Interviewer: The target is a multi-ubiquitin domain-containing protein from Alphaproteobacteria, possibly just one domain of it: MANKPNKPDHIFIDRKKYDWSQDTITGLQIKNLAGVDVANYNVWQDVAGPEDLPIADDQSVDLTQPGVEKFFTGKKTSTEG

The starting binder is an antibody Fv: VH: QVQLQESGPGLVAPSQSLSITCTVSGFSLSRSVINWVRQPPGKGLEWLGMILHHGTTYYNSALKSRLSISKDNSKSQVFLKMNSLHTDDTARYYCARDGGILSLYWGQGTTLTVSS VL: DIVLTQSPASLSASVGETVTITCRASGNIDDELAWYQQKQGKSPQLLVYYASNLDDGVPSRFSGSGSGTQYSLKINSLQPEDFGSYYCQHEDETSITFGGGTKLEIK

This is the structural model for those sequences.
């Protein structure tokens, strides 16, 4: 058994740390962990590149490598860019 | 390219106020956390505070009463204000983006000298 | 809050030697530690994130290791351009903490 996988046993949503040891997470699971209104919020994955990646409710995110476990939520609005 | 550029007055008298602007490009300020850090000449790094993506701020408790961080997402600018300057506030001031990997990407910094 | 104790505060070594800098956290930080290099007059530059992952473009002679409360940065085959200051860093929800720094001088 590997002793030090690069994958952490947590994720970050809006800078708050949540226990999460599964290899994947969906946008819906992210919203539920964060306690935000599913219908009125969006989720983005914060990546090192110039654009955050939007995550749909049924979209599964692979968490098996470091630096992929940070997410943000935000309300759906017509002015959100 | 992710870029952060600090600009400030350079020289300020004691008891006056400081205002430094961090102008960013290559990422969305509305989804980013920006930190302010300073470094006195020959000394280590001192964290001053942060502004979260939604505008919530946190400050170094020792400096909290004198600090204010704000931003304008539409201008891609973050502002550091510090009141009641002392000569001990002489330092290089940096803004830094909190990345997706729990680490910082730094601007070039701008030097503030507090002297009469 | 987490306190990072970095040692040594200064270090002198010759080109070609291997050096190790340590960073001890006051509590478990689950590998959430970054290392920075700062050359004289420049901003800090990221070397290592998540304790052991090299940032893009960092020479392979640098390596990070450790777990729990004990972390290390190792520089194999020291080069003239490696002298400067090194800092460890941890962040939590509401703050960022830096180690006190290590000045590396090359003789």
């Amino acid at each position: 058994m590997a002793n030090k996988p690069n994958k952490p046993d947590h994720i970050f949503i809006d800078r708050k740390k949540y226990d999460w040891s599964q290899d994947t997470i969906t946008g819906l699971q992210i919203k539920n962990l964060a306690g935000v209104d599913v219908a009125n919020y969006n989720v983005w994955q914060d990546v090192a590149g110039p654009e955050d990646l939007p995550i749909a409710d049924d979209q599964s995110v692979d968490l098996t490598q470091p630096g992929v476990e940070k997410f943000f939520t935000g309300k759906k609005t017509s002015t959100e860019g | 390219q992710v870029q952060l550029q600090e600009s400030g007055p350079g020289l300020v008298a004691p008891s006056q106020s400081l205002s430094i602007t961090c102008t960013v490009s290559g990422f969305s300020l509305s989804r980013s956390v920006i930190n302010w850090v300073r470094q006195p000449p020959g000394k280590g790094l001192e964290w001053l505070g942060m502004i979260l993506h939604h505008g919530t701020t946190y400050y170094n408790s020792a400096l909290k009463s004198r600090l204010s961080i704000s931003k304008d997402n539409s201008k891609s600018q973050v502002f550091l204000k510090m009141n009641s300057l002392h000569t001990d506030d002489t330092a290089r001031y940096y803004c830094a983006r909190d990345g997706g990997i729990l680490s910082l990407y730094w601007g070039q910094g701008t030097t503030l000298t507090v002297s009469s | 809050d987490i306190v990072l104790t970095q040692s040594p505060a200064s270090l002198s070594a010759s080109v070609g030697e291997t050096v190790t800098i340590t960073c001890r956290a006051s509590g478990n930080i689950d590998d959430e530690l970054a290392w920075y290099q700062q050359k004289q007059g420049k901003s800090p530059q990221l070397l290592v994130y998540y304790a052991s992952n090299l940032d893009d473009g960092v020479p392979s002679r640098f390596s990070g290791s450790g777990s729990g409360t004990q972390y290390s940065l190792k520089i194999n085959s020291l080069q003239p351009e490696d002298f400067g200051s090194y800092y460890c860093q941890h962040e939590d929800e509401t703050s960022i903490t830096f180690g006190g720094g290590t000045k590396l001088e090359i003789k």

Where do they meet?

Designer: On the target's strands around Phe12, Trp44 and Phe72, and loops bearing Arg15, Asp46 and Lys70. Every structure and outcome here is computed, not measured. Numbering is sequential along each chain; binder residues carry VH or VL, and the rest are the target's.

Interviewer: Is VH Leu52Ile, in CDR-H2, predicted to improve on the starting design or regress?

Designer: Neither; it performs on par. Both side chains rest against Arg15, so moving the branch seems to matter little.

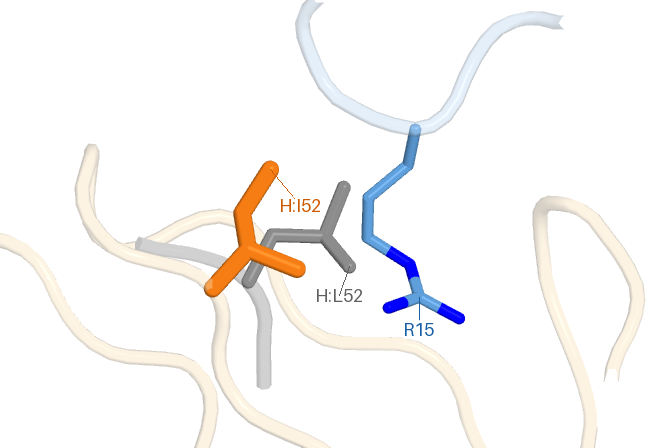
VH Leu52Ile beside Arg15, with the old side chain gray, the new one orange and target residues blue. Throughout, dashed lines are the polar contacts of just the one model drawn; only those that persist from model to model count as bonds in the text.

Interviewer: True or false: VH Arg31Ile/Leu102Phe would outperform the start.

Designer: False, they are predicted to tie. Position 31 in CDR-H1 still lies against Trp44, and 102 in CDR-H3 against Phe12. VH Gly99 loses its backbone hydrogen bond to Lys70, with no evident net cost.

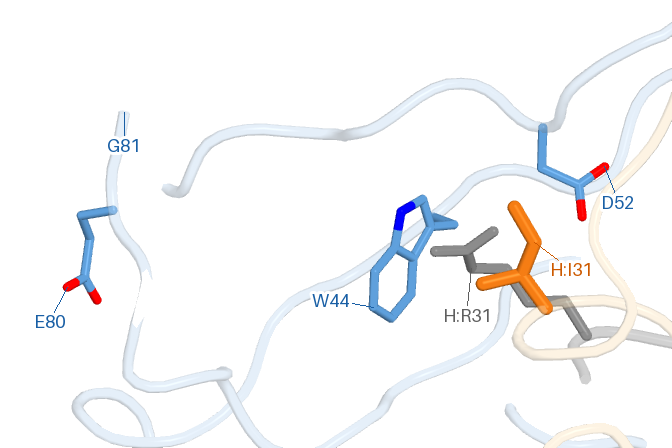
VH Arg31Ile near Trp44 and Asp52.

Interviewer: Does VH Leu52Trp/VL Tyr50Val disrupt association?

Designer: Yes, predicted binding falls, and no reliable pose emerges. Valine cannot supply the hydrogen bond from VL Tyr50, in CDR-L2, to Glu69, and tryptophan may crowd Arg15. Either could be responsible.

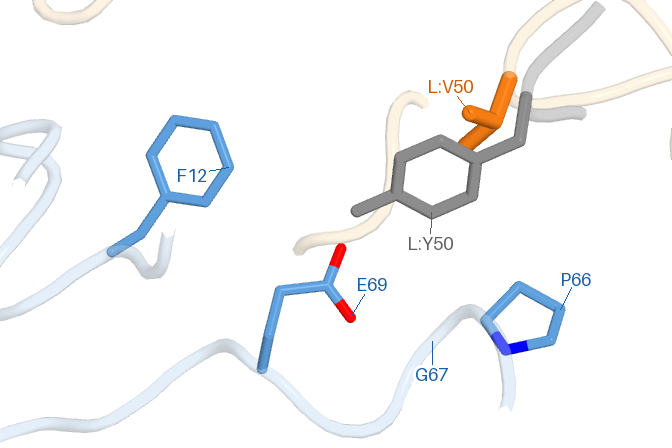
VL Tyr50Val laid onto the earlier pose, near Pro66, Gly67 and Glu69.

Interviewer: Is VH Gly26Asp/VL Ile96Asn an improvement or a regression?

Designer: A predicted improvement, and it becomes the running best. VH position 26 only grazes Pro50 before and after, while VL Asn96 in CDR-L3 newly brushes Arg15. Such faint contacts do not explain the gain.

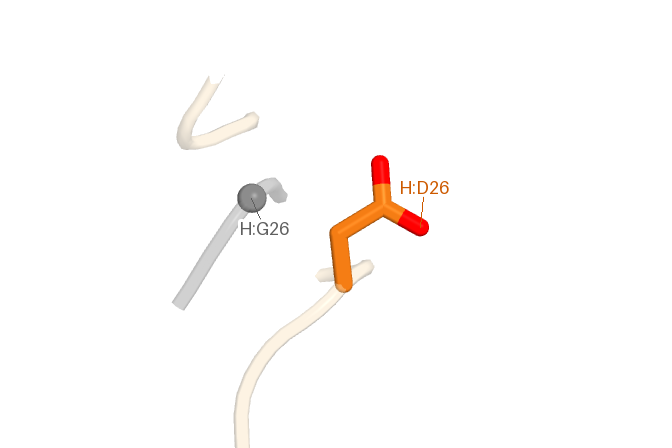
VH Gly26Asp, with no target residue close enough to draw.

Interviewer: True or false: VH Phe27Gly with VL Asp30Glu/Tyr50Leu/Glu93Trp would beat the running best.

Designer: False, it is expected to do far worse, with no dependable pose. Previously VH Phe27 skimmed Pro50, VL Asp30 paired with Lys17, VL Tyr50 bonded to Glu69, and VL Glu93 made a backbone hydrogen bond to Arg15. Too much changes to assign blame.

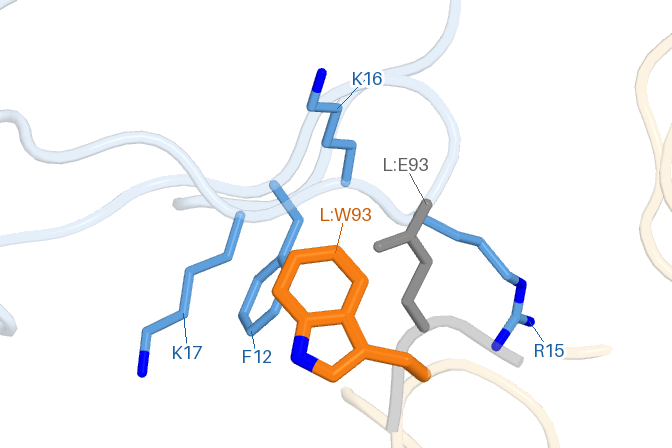
VL Glu93Trp near Phe12, Arg15, Lys16 and Lys17.

Interviewer: Does VL Asn53Glu/Ser95Gly disrupt association?

Designer: Yes, in the prediction, and the pose becomes uncertain. VL Asn53 sat against Pro66, and VL Ser95 just reached Arg15. A charge beside proline may fit poorly, or glycine may loosen CDR-L3.

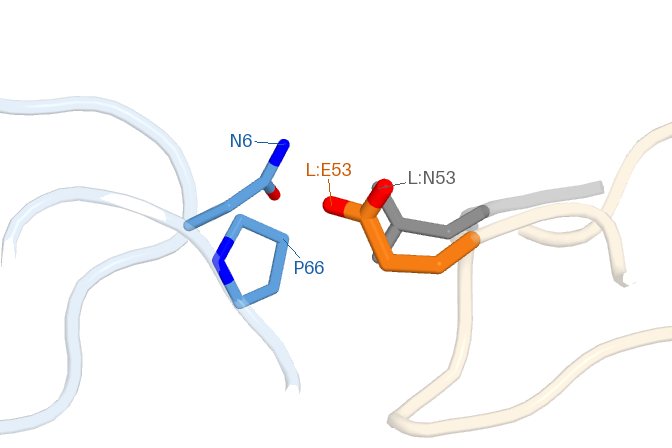
VL Asn53Glu laid onto the earlier pose, near Asn6 and Pro66.

Interviewer: Improvement or regression for VH His54Glu?

Designer: A predicted improvement, so it is carried forward. Neither residue holds a steady target contact from this CDR-H2 position, leaving the cause unclear. Nearby, VH Val33 moves from Arg15 to Phe72, which VH Arg31 releases.

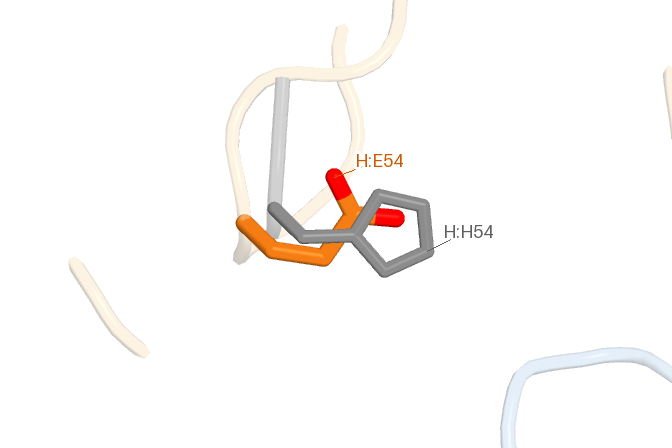
VH His54Glu, with no target residue within drawing range.

Interviewer: True or false: VH Leu52Thr/Leu102Phe would outperform the running best.

Designer: False, it is predicted to fall far behind. VH Thr52 loses leucine's light touch on Arg15. VH Phe102 keeps Phe12 and Lys70 and adds Glu69, but VL Glu32 loses its salt bridge to Lys17 and sits near the like-charged Glu69. Phenylalanine was tolerated earlier, so the threonine or the changed context may matter.

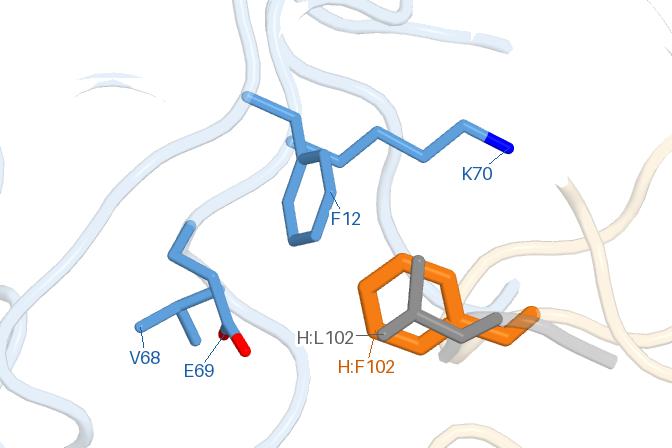
VH Leu102Phe near Phe12, Glu69 and Lys70.

Interviewer: Does VL Tyr50Met/Asp92Glu disrupt association?

Designer: Yes, modelled binding weakens. VL Tyr50, by now just skimming Pro8, His10 and Gly67, gives way to a methionine against Val68. VL position 92 keeps its backbone bond to Arg15. VH Val33 loses Phe72, so the cost may be indirect.

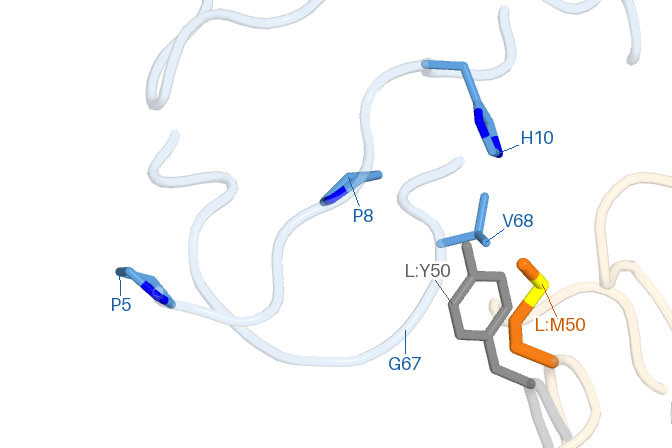
VL Tyr50Met near Pro8, His10, Gly67 and Val68.

Interviewer: Is VH Arg31Ile/Leu102Trp an improvement or a regression?

Designer: A large predicted regression, with a shifted pose. VH Ile31 touches Trp44 and Phe72 but cannot keep the salt bridge arginine now makes with Asp52. VH Trp102 still meets Phe12 and Lys70, while VL Glu32 again loses Lys17. Lost charge pairing and extra bulk are both plausible causes.

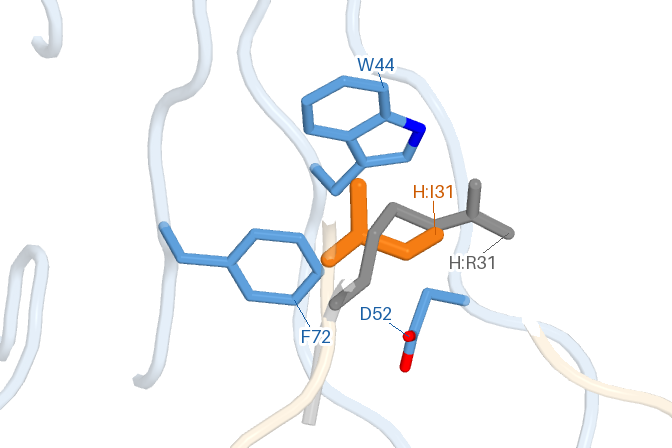
VH Arg31Ile near Trp44, Asp52 and Phe72.

Interviewer: True or false: VL Tyr50Asn/Glu93Ala would beat the running best.

Designer: False, it is expected to underperform badly, and no pose is trustworthy. The ring near Pro8 and His10 goes, as does the side chain against Lys16. Losing an acid beside that basic stretch may hurt, though the substitutions cannot be separated.

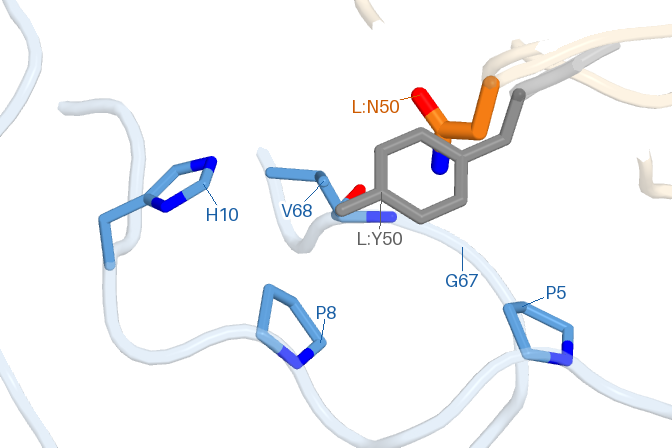
VL Tyr50Asn laid onto the earlier pose, near Pro8, His10 and Gly67.

Interviewer: Does VH Arg31Trp disrupt association?

Designer: Yes, severely in the prediction, leaving no reliable pose. Arginine both lay against Trp44 and paired with Asp52. A rigid, neutral ring presumably cannot do both jobs.

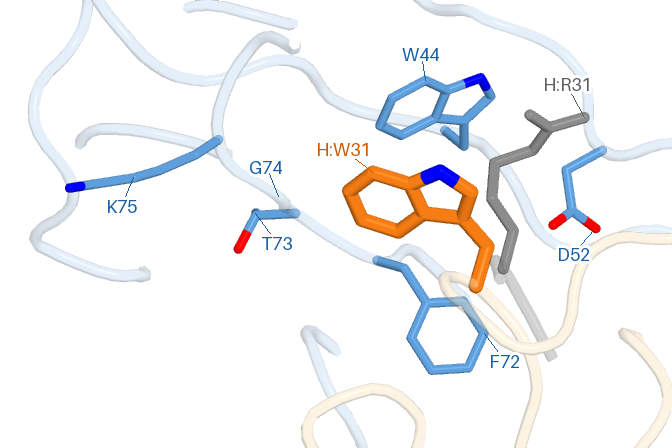
VH Arg31Trp near Trp44, Asp52 and Phe72.

Interviewer: Improvement or regression for VH Arg31Asn/Met50Trp/His53Asn with VL Glu93Pro?

Designer: A large predicted regression, again without a credible pose. Besides the VH Arg31 contacts, it puts at risk VH Met50 on Arg15, VH His53 on Phe72 and the Thr73 backbone, and the VL Glu93 backbone bond to Arg15. No single culprit stands out.

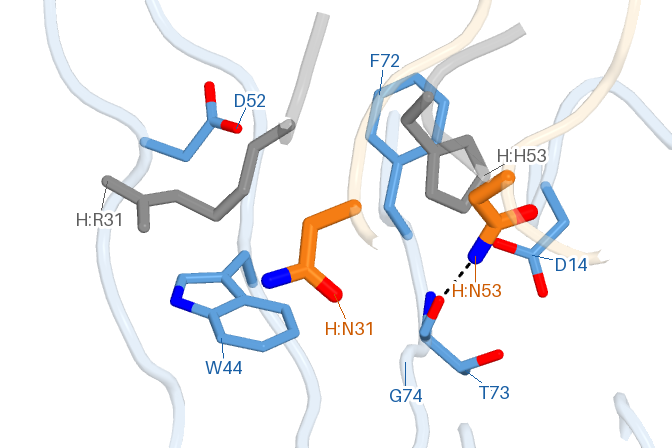
VH His53Asn and Arg31Asn near Trp44, Asp52, Phe72 and Thr73.

Interviewer: True or false: VL Glu93Asp/Ser95Pro would outperform the running best.

Designer: True, by prediction, and both substitutions are kept. VL Asp93 stays against Lys16 and bonds backbone to backbone with Arg15. VL Pro95 gives up serine's backbone bond to Arg15, and VL Glu91 and Asp92 lose their bonds there too, while VH Gly100 gains a backbone bond to Asp46. Proline may stiffen CDR-L3 usefully, but its share is unknown.

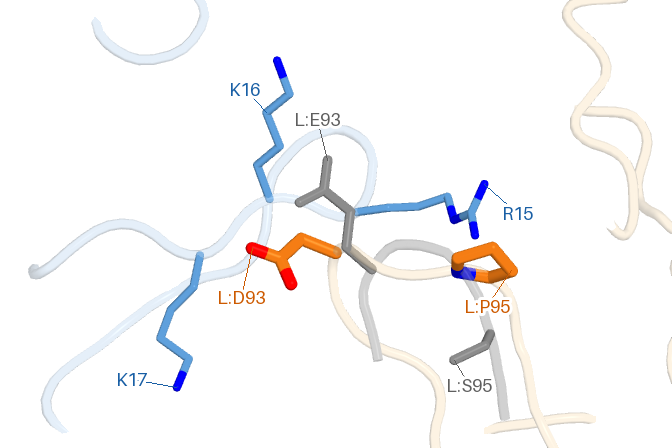
VL Glu93Asp and Ser95Pro near Arg15, Lys16 and Lys17.

Interviewer: Does VH Val33Ala/Gly100Ala disrupt association?

Designer: Yes, predicted binding drops sharply and the pose is unresolved. Alanine at 33 offers Phe72 less surface than valine did. At 100, an added methyl may disturb the backbone shape that reaches Asp46.

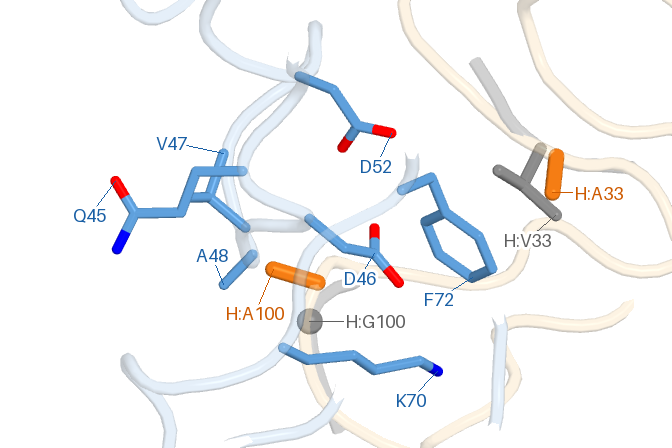
VH Gly100Ala and Val33Ala laid onto the earlier pose, near Asp46, Lys70 and Phe72.

Interviewer: Is VH Arg31Asn alone an improvement or a regression?

Designer: A large predicted regression. Asparagine keeps the contacts with Trp44, Glu51 and the Asp52 backbone, even adding a hydrogen bond to Glu51. But VH Asp98 loses its salt bridge to Lys70, and VL Glu32 its bond to His10. I infer that positive charge beside this acidic loop matters now, although isoleucine passed early on, when arginine only packed against Trp44.

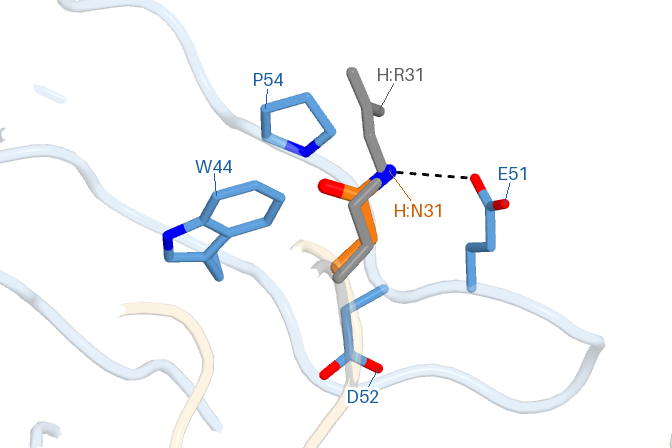
VH Arg31Asn near Trp44, Glu51, Asp52 and Pro54.

Interviewer: True or false: VH Glu54Asn would beat the running best.

Designer: False, it is predicted to be far weaker. By now VH Glu54 hydrogen-bonds to Asn42 and Trp44 and lies against Gly74. Asparagine makes no steady contact, and VH Arg31 lets go of Glu51 and Asp52. Glutamate's reach and charge probably suit this spot better than asparagine or the original histidine.

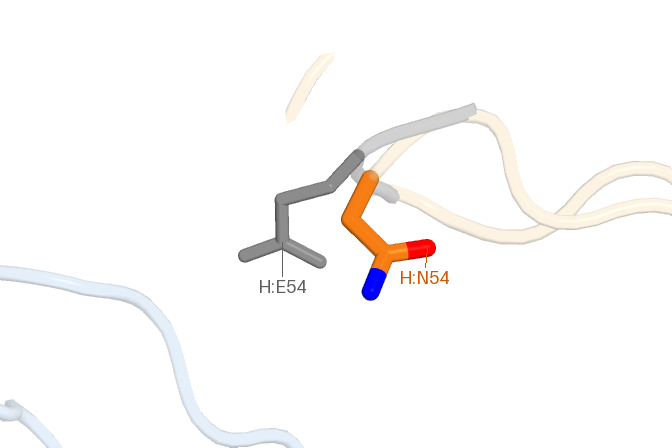
VH Glu54Asn, with the old binder laid onto the new pose and no target residue close enough to draw.

Interviewer: Does VH Ser30Asn/Asp98Tyr with VL Asp31Asn/Asp55Tyr disrupt association?

Designer: No, association is predicted to improve, making this the running best. VH Tyr98 only grazes Asp46; it forfeits the Lys70 salt bridge but removes an acid facing an acid. VH position 30 still skims Trp44, and neither VL position has a steady contact. CDR-H1 gains contacts with Pro50, Glu51 and Pro54, while VH Tyr105 loses its bond to the Ala48 backbone. Less repulsion may help, but no substitution is isolated.

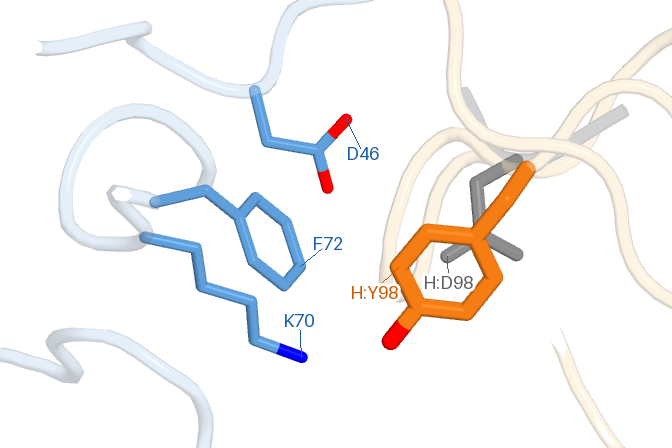
VH Asp98Tyr near Asp46, Lys70 and Phe72.

Interviewer: Which design is best overall?

Designer: That one, predicted to bind far better than the start, with a confidently modelled interface. It carries VH Gly26Asp/Ser30Asn/His54Glu/Asp98Tyr and VL Asp31Asn/Asp55Tyr/Glu93Asp/Ser95Pro/Ile96Asn: VH: QVQLQESGPGLVAPSQSLSITCTVSDFSLNRSVINWVRQPPGKGLEWLGMILHEGTTYYNSALKSRLSISKDNSKSQVFLKMNSLHTDDTARYYCARYGGILSLYWGQGTTLTVSS VL: DIVLTQSPASLSASVGETVTITCRASGNIDNELAWYQQKQGKSPQLLVYYASNLYDGVPSRFSGSGSGTQYSLKINSLQPEDFGSYYCQHEDDTPNTFGGGTKLEIK

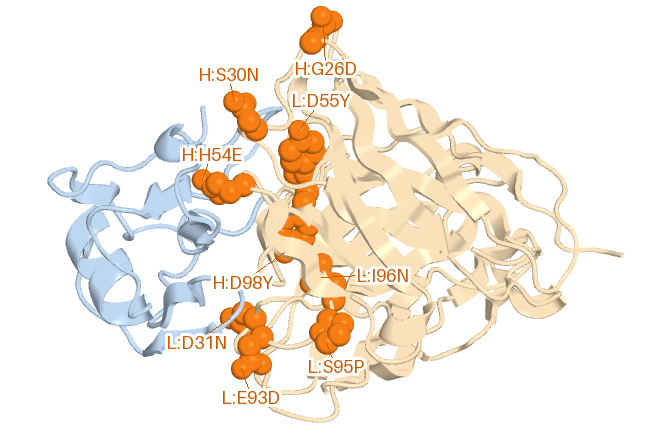
The final complex, with the target pale blue, the binder pale orange and side chains that differ from the start as orange spheres.

Interviewer: What does this target want from a binder?

Designer: The predictions favor long, positive side chains at the acidic loop from Asp46 to Asp52. In the final model, VH Arg31 pairs with Glu51 while lying against Trp44, and VH Arg97 pairs with Asp46 and Asp52 and bonds to the loop's backbone. They also favor glutamate at VH 54, reaching Asn42 and Trp44. Those two positions, 31 and 54, have the clearest support from single substitutions.

Around them, VH Val33, Met50, Leu52 and His53 cover Phe72, VH Phe27 and Tyr105 flank Pro50, and VH Gly100 offers its backbone to Asp46. Acids meet the target's lysines: VL Asp30 at Lys17, and VL Glu32 and Glu91 at Lys70. VL Tyr50 rests on Pro8 and Pro66.

The predictions argue against neutralizing VH Arg31 once it engages the acidic loop, or swapping VH Glu54 for asparagine. With less certainty, because those substitutions come in groups, they discourage replacing VL Tyr50, dropping the acid at VL 93, enlarging VH Leu102, trimming VH Val33 or adding a side chain at VH Gly100.